Mutating a minibinder against EthD

The target is EthD, an ethyl tert-butyl ether degradation protein from Mesorhizobium sp. L-2-11.

Target sequence: MIGCLRAVIPRMRDIDGWAFRPSFGRRRPTLRLVHSPFGQGMNQPMFTRTALFEGKILEGQEDAFFSAVEERLLPIWQRLPRVQDVRLYKPVRRDADAPEIFLVLEIDYPSIEAIEEAMASPERELAKSAHEAIMPMYEGRHYHLVSLRLANFLAASG

Starting binder, 93 residues: MTPSQEILAEFEEELEAYRARLAAAAPAERSDLWYDFANIYNMYKGKLYKRRRAFRERHEEGGEDMSGELAEVERLLAQMKALLEEGFALEQQ

Predicted structure:
């Protein structure tokens, strides 16, 4: 039964030939001082909700998986209410005994309340449905960590 | 029970826990409960896939006859998918 995961993307037309170029987000480190939730220039995110995907992308589906994440999920994540930044990572190296993480998603929010608002939003429902459609491409589970930002540094760039 | 059968049995327990949570849930909570259950399914599917990979390696490269073990894992995967389908149908009620 395929329809149990609704808008499934199971017909990867070019799984064997699909090329996916992972994008490693480039962020300019900023020494951040927050003095107003909506004040100008200094309204920096204080919390990051991190999704860690532990397991394995199925044989032959790596390019299709990352293409689907970038094309279908990323635009929805960018529209979550109160979101201040979205970063998507493909791990390329790990210590031999580290968990097998194959995707990391980081989303910045100004507060725990902002995270709760995002989690209750219609955009979150769309994200869940889109994610369910790509679950057949991998095995394993995902889980979350919500972190308070203790420090942030951006090197100046030209 | 074989280790493969134990994996399915654990997932059956997860389905029963999901059923109970869904029966007690407010309408707004139901999609999250299904989403969590689908996440759990994908994890247990992975446990069976890992066993299947090991059996395939022993069979194809190791010279052992693992056809019985492979057939068992395929039956268990099909059963696990049917349980997922049951969970989906429950959420739609």
């Amino acid at each position: 039964m395929i329809g149990c995961l609704r808008a499934v993307i199971p017909r990867m037309r070019d799984i064997d030939g699909w090329a996916f170029r992972p994008s490693f987000g480039r962020r300019r480190p900023t020494l951040r001082l927050v003095h107003s939730p909506f004040g100008q220039g200094m309204n920096q995110p204080m919390f990051t909700r991190t999704a860690l995907f532990e397991g394995k992308i199925l044989e032959g589906q790596e390019d299709a998986f990352f293409s689907a994440v970038e094309e279908r999920l990323l635009p929805i994540w960018q529209r979550l209410p109160r979101v201040q930044d979205v970063r998507l990572y493909k791990p390329v190296r790990r210590d031999a005994d580290a968990p097998e993480i194959f995707l990391v998603l980081e989303i910045d929010y100004p507060s725990i309340e902002a995270i709760e608002e995002a989690m209750a939003s219609p955009e979150r429902e769309l994200a869940k449905s889109a994610h369910e459609a790509i679950m057949p491409m991998y095995e394993g589970r995902h889980y979350h960590l919500v972190s308070l930002r203790l420090a942030n540094f951006l090197a100046a760039s030209g | 029970m074989t280790p493969s059968q134990e994996i399915l049995a654990e997932f059956e327990e997860e389905l029963e826990a999901y059923r109970a949570r869904l029966a007690a849930a407010a309408p707004a909570e139901r999609s999250d409960l299904w989403y969590d259950f689908a996440n759990i399914y994908n994890m247990y599917k992975g446990k069976l896939y890992k066993r299947r990979r090991a059996f395939r390696e022993r069979h194809e490269e190791g010279g052992e006859d693992m056809s019985g073990e492979l057939a068992e894992v395929e039956r268990l995967l099909a059963q696990m998918k049917a349980l997922l389908e049951e969970g989906f149908a429950l959420e739609q009620q």

The site on the target combines a helical stretch (Arg124, Glu125, Lys128, His131, Glu132, Met135, Pro136), loop residues (Lys56, Leu58, Tyr138, Glu139, Gly140) and a strand (Arg141, His142). The binder meets it with its second helix.

Nothing here is measured in a lab: structures and outcomes are both computed. Each step mutates the parent, meaning the best design so far.

1. Binder lysine 45 goes to glutamine and leucine 84 to methionine. Lys45 hydrogen-bonds to the backbone of target Tyr138 and rests against Glu139, while Leu84, in helix 3, has no steady target contact. Binding-wise, the variant is predicted to be badly impaired, and no reliable pose emerges. Glutamine may lack the reach and charge this loop suits, though Met84 could also be responsible.

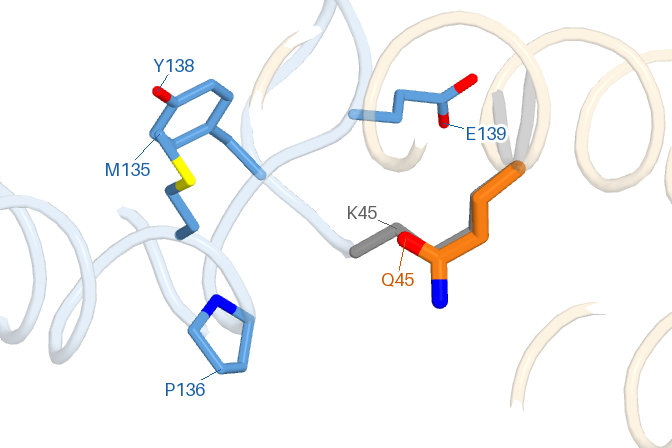
Lysine 45 to glutamine near target Tyr138 and Glu139, with the old side chain gray, the new one orange and target residues blue. In every panel, a dashed line is a polar contact in that particular model; the text counts only contacts that most of the models share.

2. Asparagine 42 goes to tyrosine and glutamate 85 to alanine. Asn42 bonds to the target backbone at Met135, Tyr138 and Gly140; Glu85 is off the interface. With these mutations, the binder is expected to hold the target far less firmly. Its placement is uncertain, perhaps because a bulky ring cannot fit where a small amide meets the backbone.

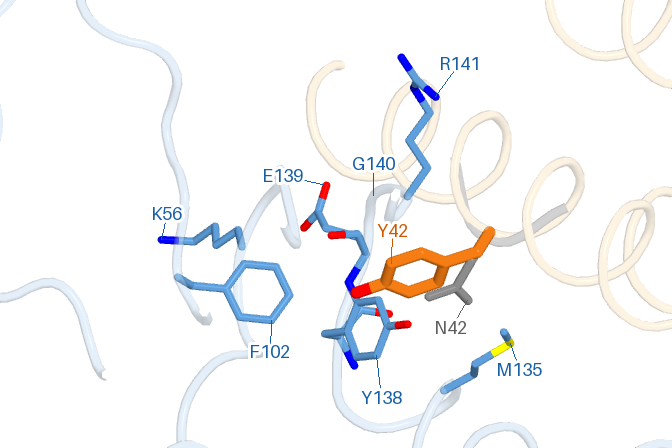
Asparagine 42 to tyrosine, with target Met135, Tyr138 and Gly140.

3. Tyrosine 35 goes to phenylalanine and lysine 45 to arginine. Tyr35 lies against target Lys128, His131, Glu132 and His142, hydrogen-bonding to both histidines, and Lys45 bonds to the Tyr138 backbone. Taken together, the mutations appear to favor binding in the prediction, and this becomes the parent. In a shifted pose, Phe35 sits among target Lys128, His131, Met135 and His142, while Arg45 bonds to the backbone of Met135, Pro136 and Tyr138. The hydroxyl seems dispensable, and arginine's broad guanidinium group can reach several carbonyls, but neither mutation can be credited alone.

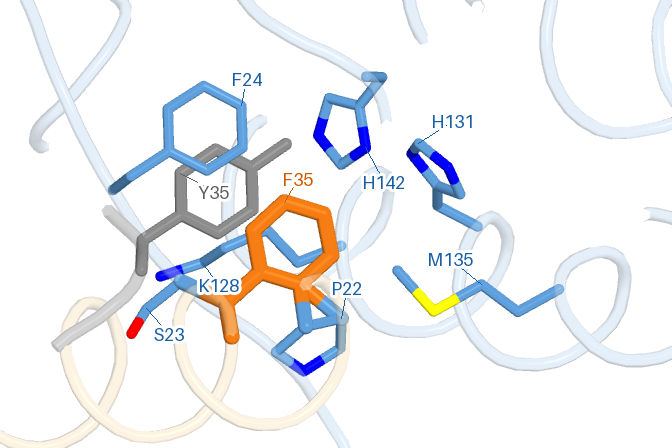
Tyrosine 35 to phenylalanine, with target Lys128, His131, Met135 and His142.

4. Phenylalanine 35 goes to arginine and tyrosine 41 to valine. Phe35 fills the patch between target Lys128, Met135 and the histidines; Tyr41 makes no lasting target contact. Predicted binding is far worse than the parent's, with no dependable pose. A positive charge probably suits this patch poorly, especially beside Lys128.

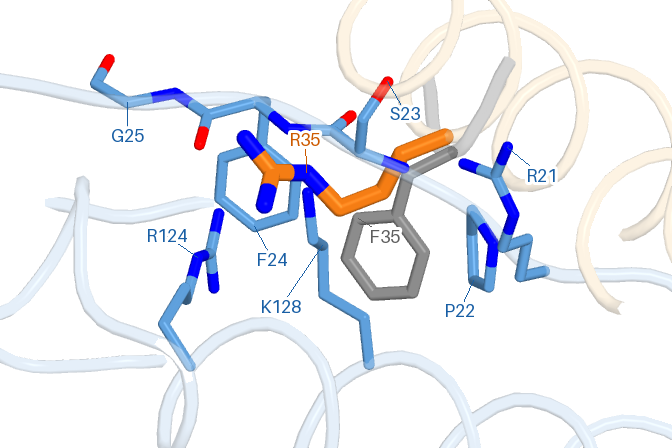
Phenylalanine 35 to arginine, with target Phe24, Arg124 and Lys128.

5. Aspartate 36 goes to phenylalanine and arginine 53 to serine. Asp36 has no regular target partner, while Arg53 forms a salt bridge with target Glu139, close to the like-charged Lys56. Built from the parent, this variant is computed to be much the weaker binder and cannot be placed reliably. Losing the salt bridge is a plausible cause, as is the added bulk at 36.

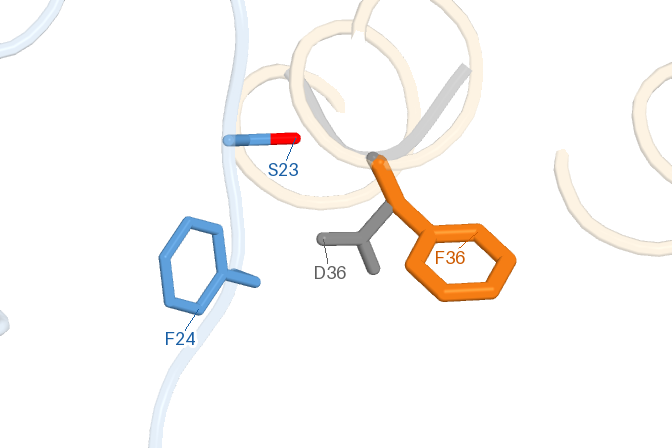
Aspartate 36 to phenylalanine, with target Ser23 and Phe24.

6. Asparagine 42 goes to glutamate and phenylalanine 88 to tyrosine. Asn42 bonds to the backbone of target Met135 and Tyr138; Phe88 is outside the interface. The modelled grip loosens sharply, leaving no clear pose. Glutamate's side chain cannot donate hydrogen bonds to carbonyls, so this and step 2 suggest a need for a compact donor.

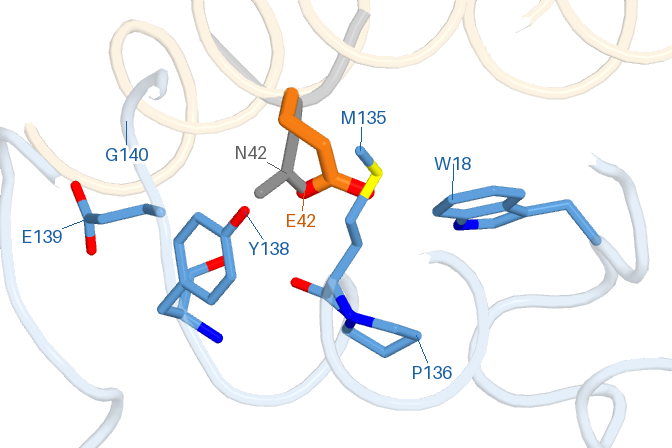
Asparagine 42 to glutamate, with target Met135, Tyr138 and Glu139.

7. Aspartate 32 goes to threonine and leucine 84 to asparagine. Asp32 forms salt bridges with target Arg124 and Lys128, whereas Leu84 does not engage the target. Predicted binding is severely impaired, and the pose is unresolved. Threonine removes the complementary charge, and a polar residue at 84 might disturb the binder's own packing.

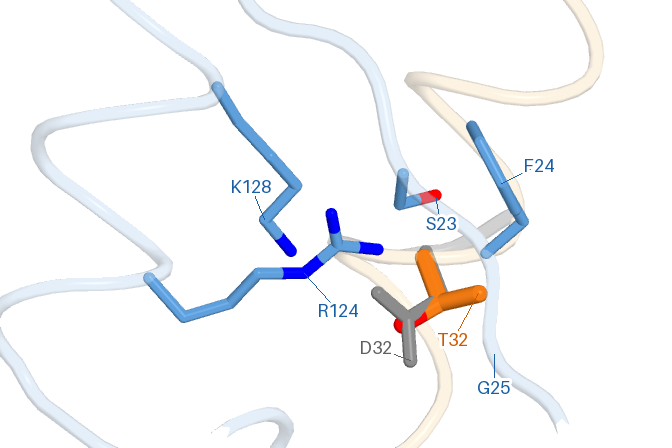
Aspartate 32 to threonine, with target Arg124 and Lys128.

8. Aspartate 32 goes to glutamate and leucine 84 to arginine, replacing the same salt-bridging acid and the same helix 3 leucine. The binder is predicted to hold the target much less firmly, without a trustworthy pose. The charge at 32 survives, so either the extra length matters or losing Leu84 does the harm. Steps 1 and 7 also remove that leucine, which leaves the blame unsettled.

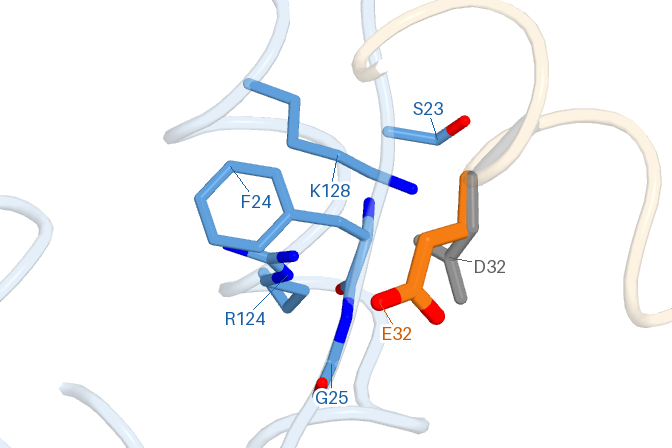
Aspartate 32 to glutamate, with target Arg124 and Lys128.

9. Serine 31 goes to glutamate and tyrosine 49 to arginine. Ser31 hydrogen-bonds to target Glu125 and Lys128, and Tyr49 leans on target Leu58 and Glu139. As a pair, these appear to strongly disfavor modelled binding, and no convincing complex results. Glu31 may repel target Glu125, while arginine probably covers Leu58 less well than a ring.

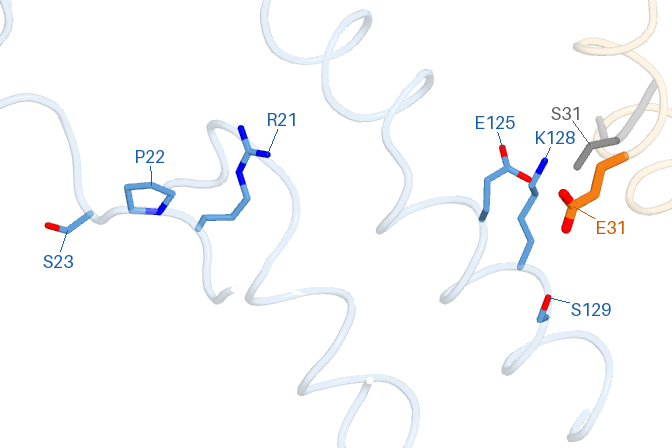
Serine 31 to glutamate, with target Glu125, Lys128 and Ser129.

10. Methionine 43 goes to glutamate and tyrosine 49 to arginine. Met43 lies along target Arg141 and shares a backbone hydrogen bond with Gly140; Tyr49 covers target Leu58 and Glu139. Computed binding is far worse than the parent's. The binder adopts a different pose, where Glu43 forms a salt bridge with Arg141 but loses the Gly140 bond, and Arg49 touches only Glu139. A new charge pair apparently cannot make up for the lost packing and backbone pairing.

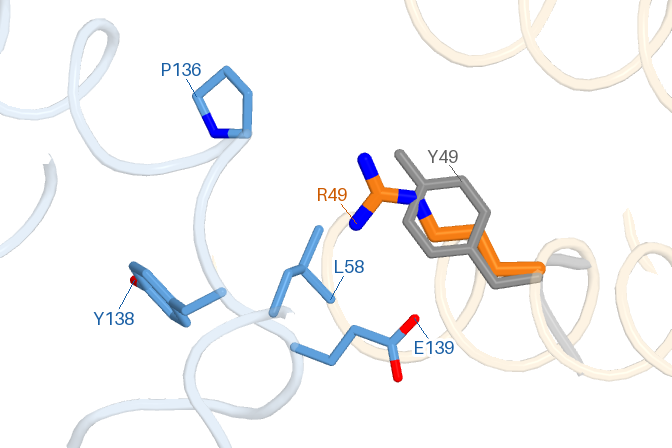
Tyrosine 49 to arginine, with target Leu58 and Glu139.

11. Phenylalanine 35 goes to glutamate and tyrosine 41 to phenylalanine. Phe35 contacts target Lys128, His131, Met135 and His142, while Tyr41 has no steady partner there. The variant is predicted to be by far the weaker binder, with no settled pose. Both charges have now fared poorly at 35, suggesting that the patch prefers a ring, although Tyr41 changes both times.

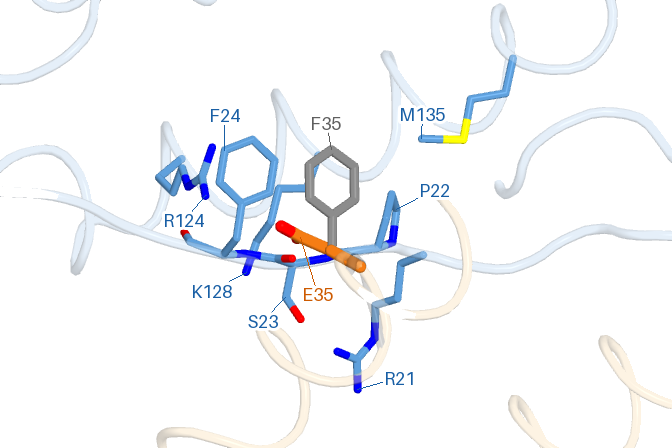
Phenylalanine 35 to glutamate, with target Arg124, Lys128 and Met135.

12. Glutamate 13, in helix 1, goes to glutamine and glutamate 29, in helix 2, to lysine. Neither touches the target consistently. The predicted grip tightens, and both mutations carry into the new parent. The pose shifts, yet neither new residue gains a steady contact, so the contacts do not explain the gain.

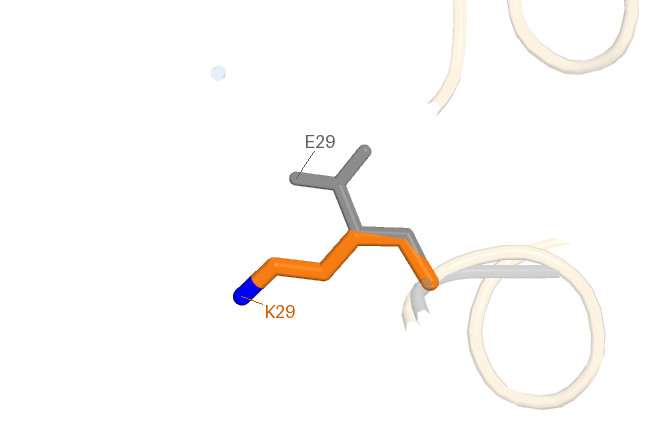
Glutamate 29 to lysine, with no target residue near enough to draw.

13. Tryptophan 34 goes to arginine and methionine 80 to leucine. Trp34 rests on target Glu132 and hydrogen-bonds to it; Met80, in helix 3, is off the interface. Binding-wise, the variant is predicted to be improved, and it becomes the parent. Arg34 forms a salt bridge with Glu132. As the pose shifts, binder Arg45 settles against target Pro136 and bonds to its backbone, while binder Asp32 loses its bridge to Arg124. Charge pairing with Glu132 is a likely reason, though Leu80 may contribute.

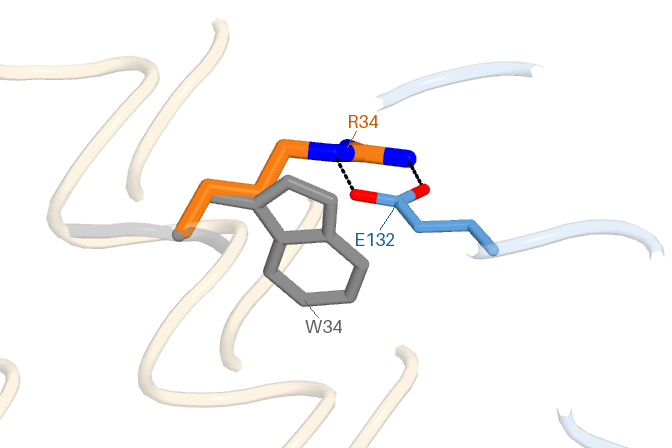
Tryptophan 34 to arginine, with target Glu132.

14. Serine 31 goes to glycine and arginine 45 to phenylalanine. Ser31 bonds to target Glu125 and Lys128, and Arg45 to the backbone of target Met135, Pro136 and Tyr138. The binder is expected to hold the target far less firmly, and its position is uncertain. Neither replacement offers side-chain hydrogen bonds, and glycine may also weaken the helix.

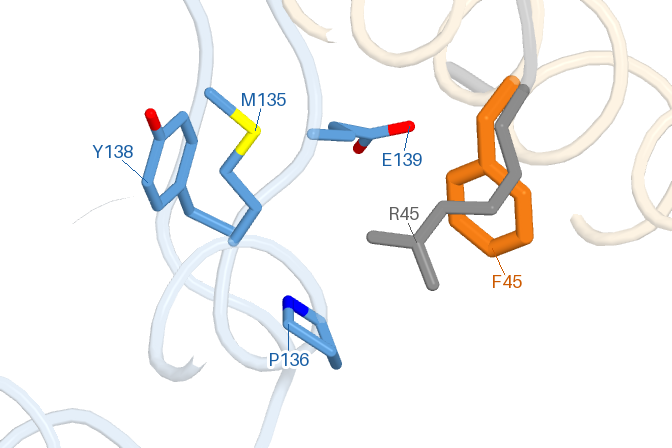
Arginine 45 to phenylalanine, with target Met135, Pro136 and Tyr138.

15. Alanine 38 goes to leucine and arginine 45 to lysine. Ala38 sits against target Glu132 and Met135, while Arg45 bonds to the target backbone around Pro136. Together, the mutations appear to disfavor predicted binding, so the parent stays. Leu38 keeps the same neighbors in a shifted pose, but Lys45 only grazes the target. Binder Phe35 loses Glu132, Asn42 trades its bond to the Met135 backbone for one to Gly140, and Asp32 regains Arg124. Lysine probably spans the carbonyls less well, and the larger leucine may displace the helix.

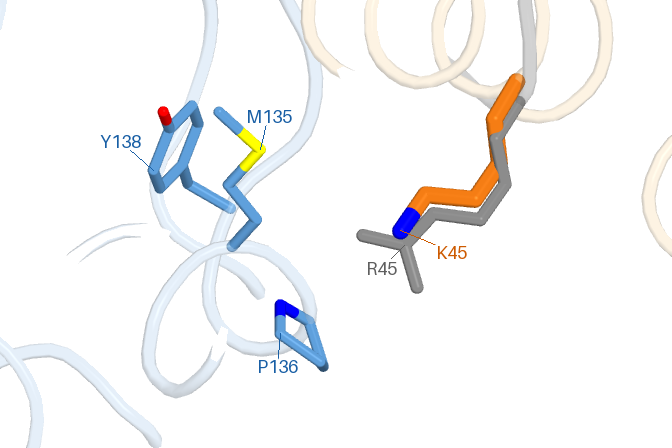
Arginine 45 to lysine, with target Met135, Pro136 and Tyr138.

The best design comes from step 13 and carries Gln13, Lys29, Arg34, Phe35, Arg45 and Leu80. It is predicted to bind far better than the start, with a confidently modelled interface.

Final sequence: MTPSQEILAEFEQELEAYRARLAAAAPAKRSDLRFDFANIYNMYRGKLYKRRRAFRERHEEGGEDMSGELAEVERLLAQLKALLEEGFALEQQ

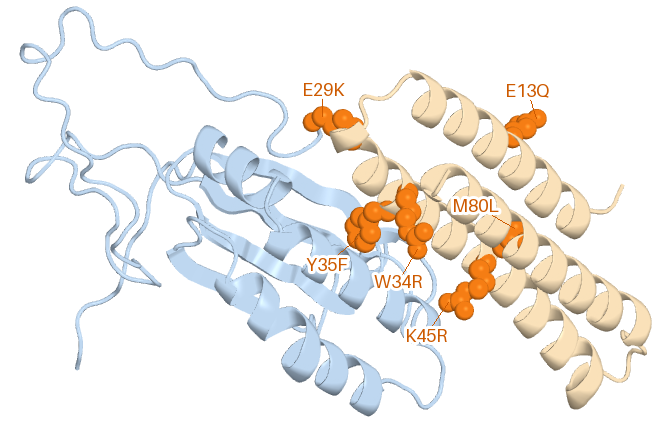
The whole final complex, with the target pale blue, the binder pale orange and side chains that differ from the start as orange spheres.

So what does this target want? Mutations always come in pairs here, so each preference is an inference. The predictions favor an interface carried by helix 2. Facing the target helix, that means a small hydrogen-bonding Ser31, an acidic Asp32 for Lys128, a basic Arg34 for Glu132, an aromatic Phe35 and a small Ala38. Along the target's strand and loop, binder Asn39, Asn42, Met43 and Arg45 supply hydrogen bonds to the backbone, with Met43 also covering target Arg141. At the far end, the Tyr49 ring covers target Leu58, and Arg53 pairs with target Glu139.

The predictions argue against a charge at 35, bulk or acid at 42, replacing Arg45, and trading the packing at 43 and 49 for charged residues. They also favor keeping Leu84, even though it makes no steady contact with the target.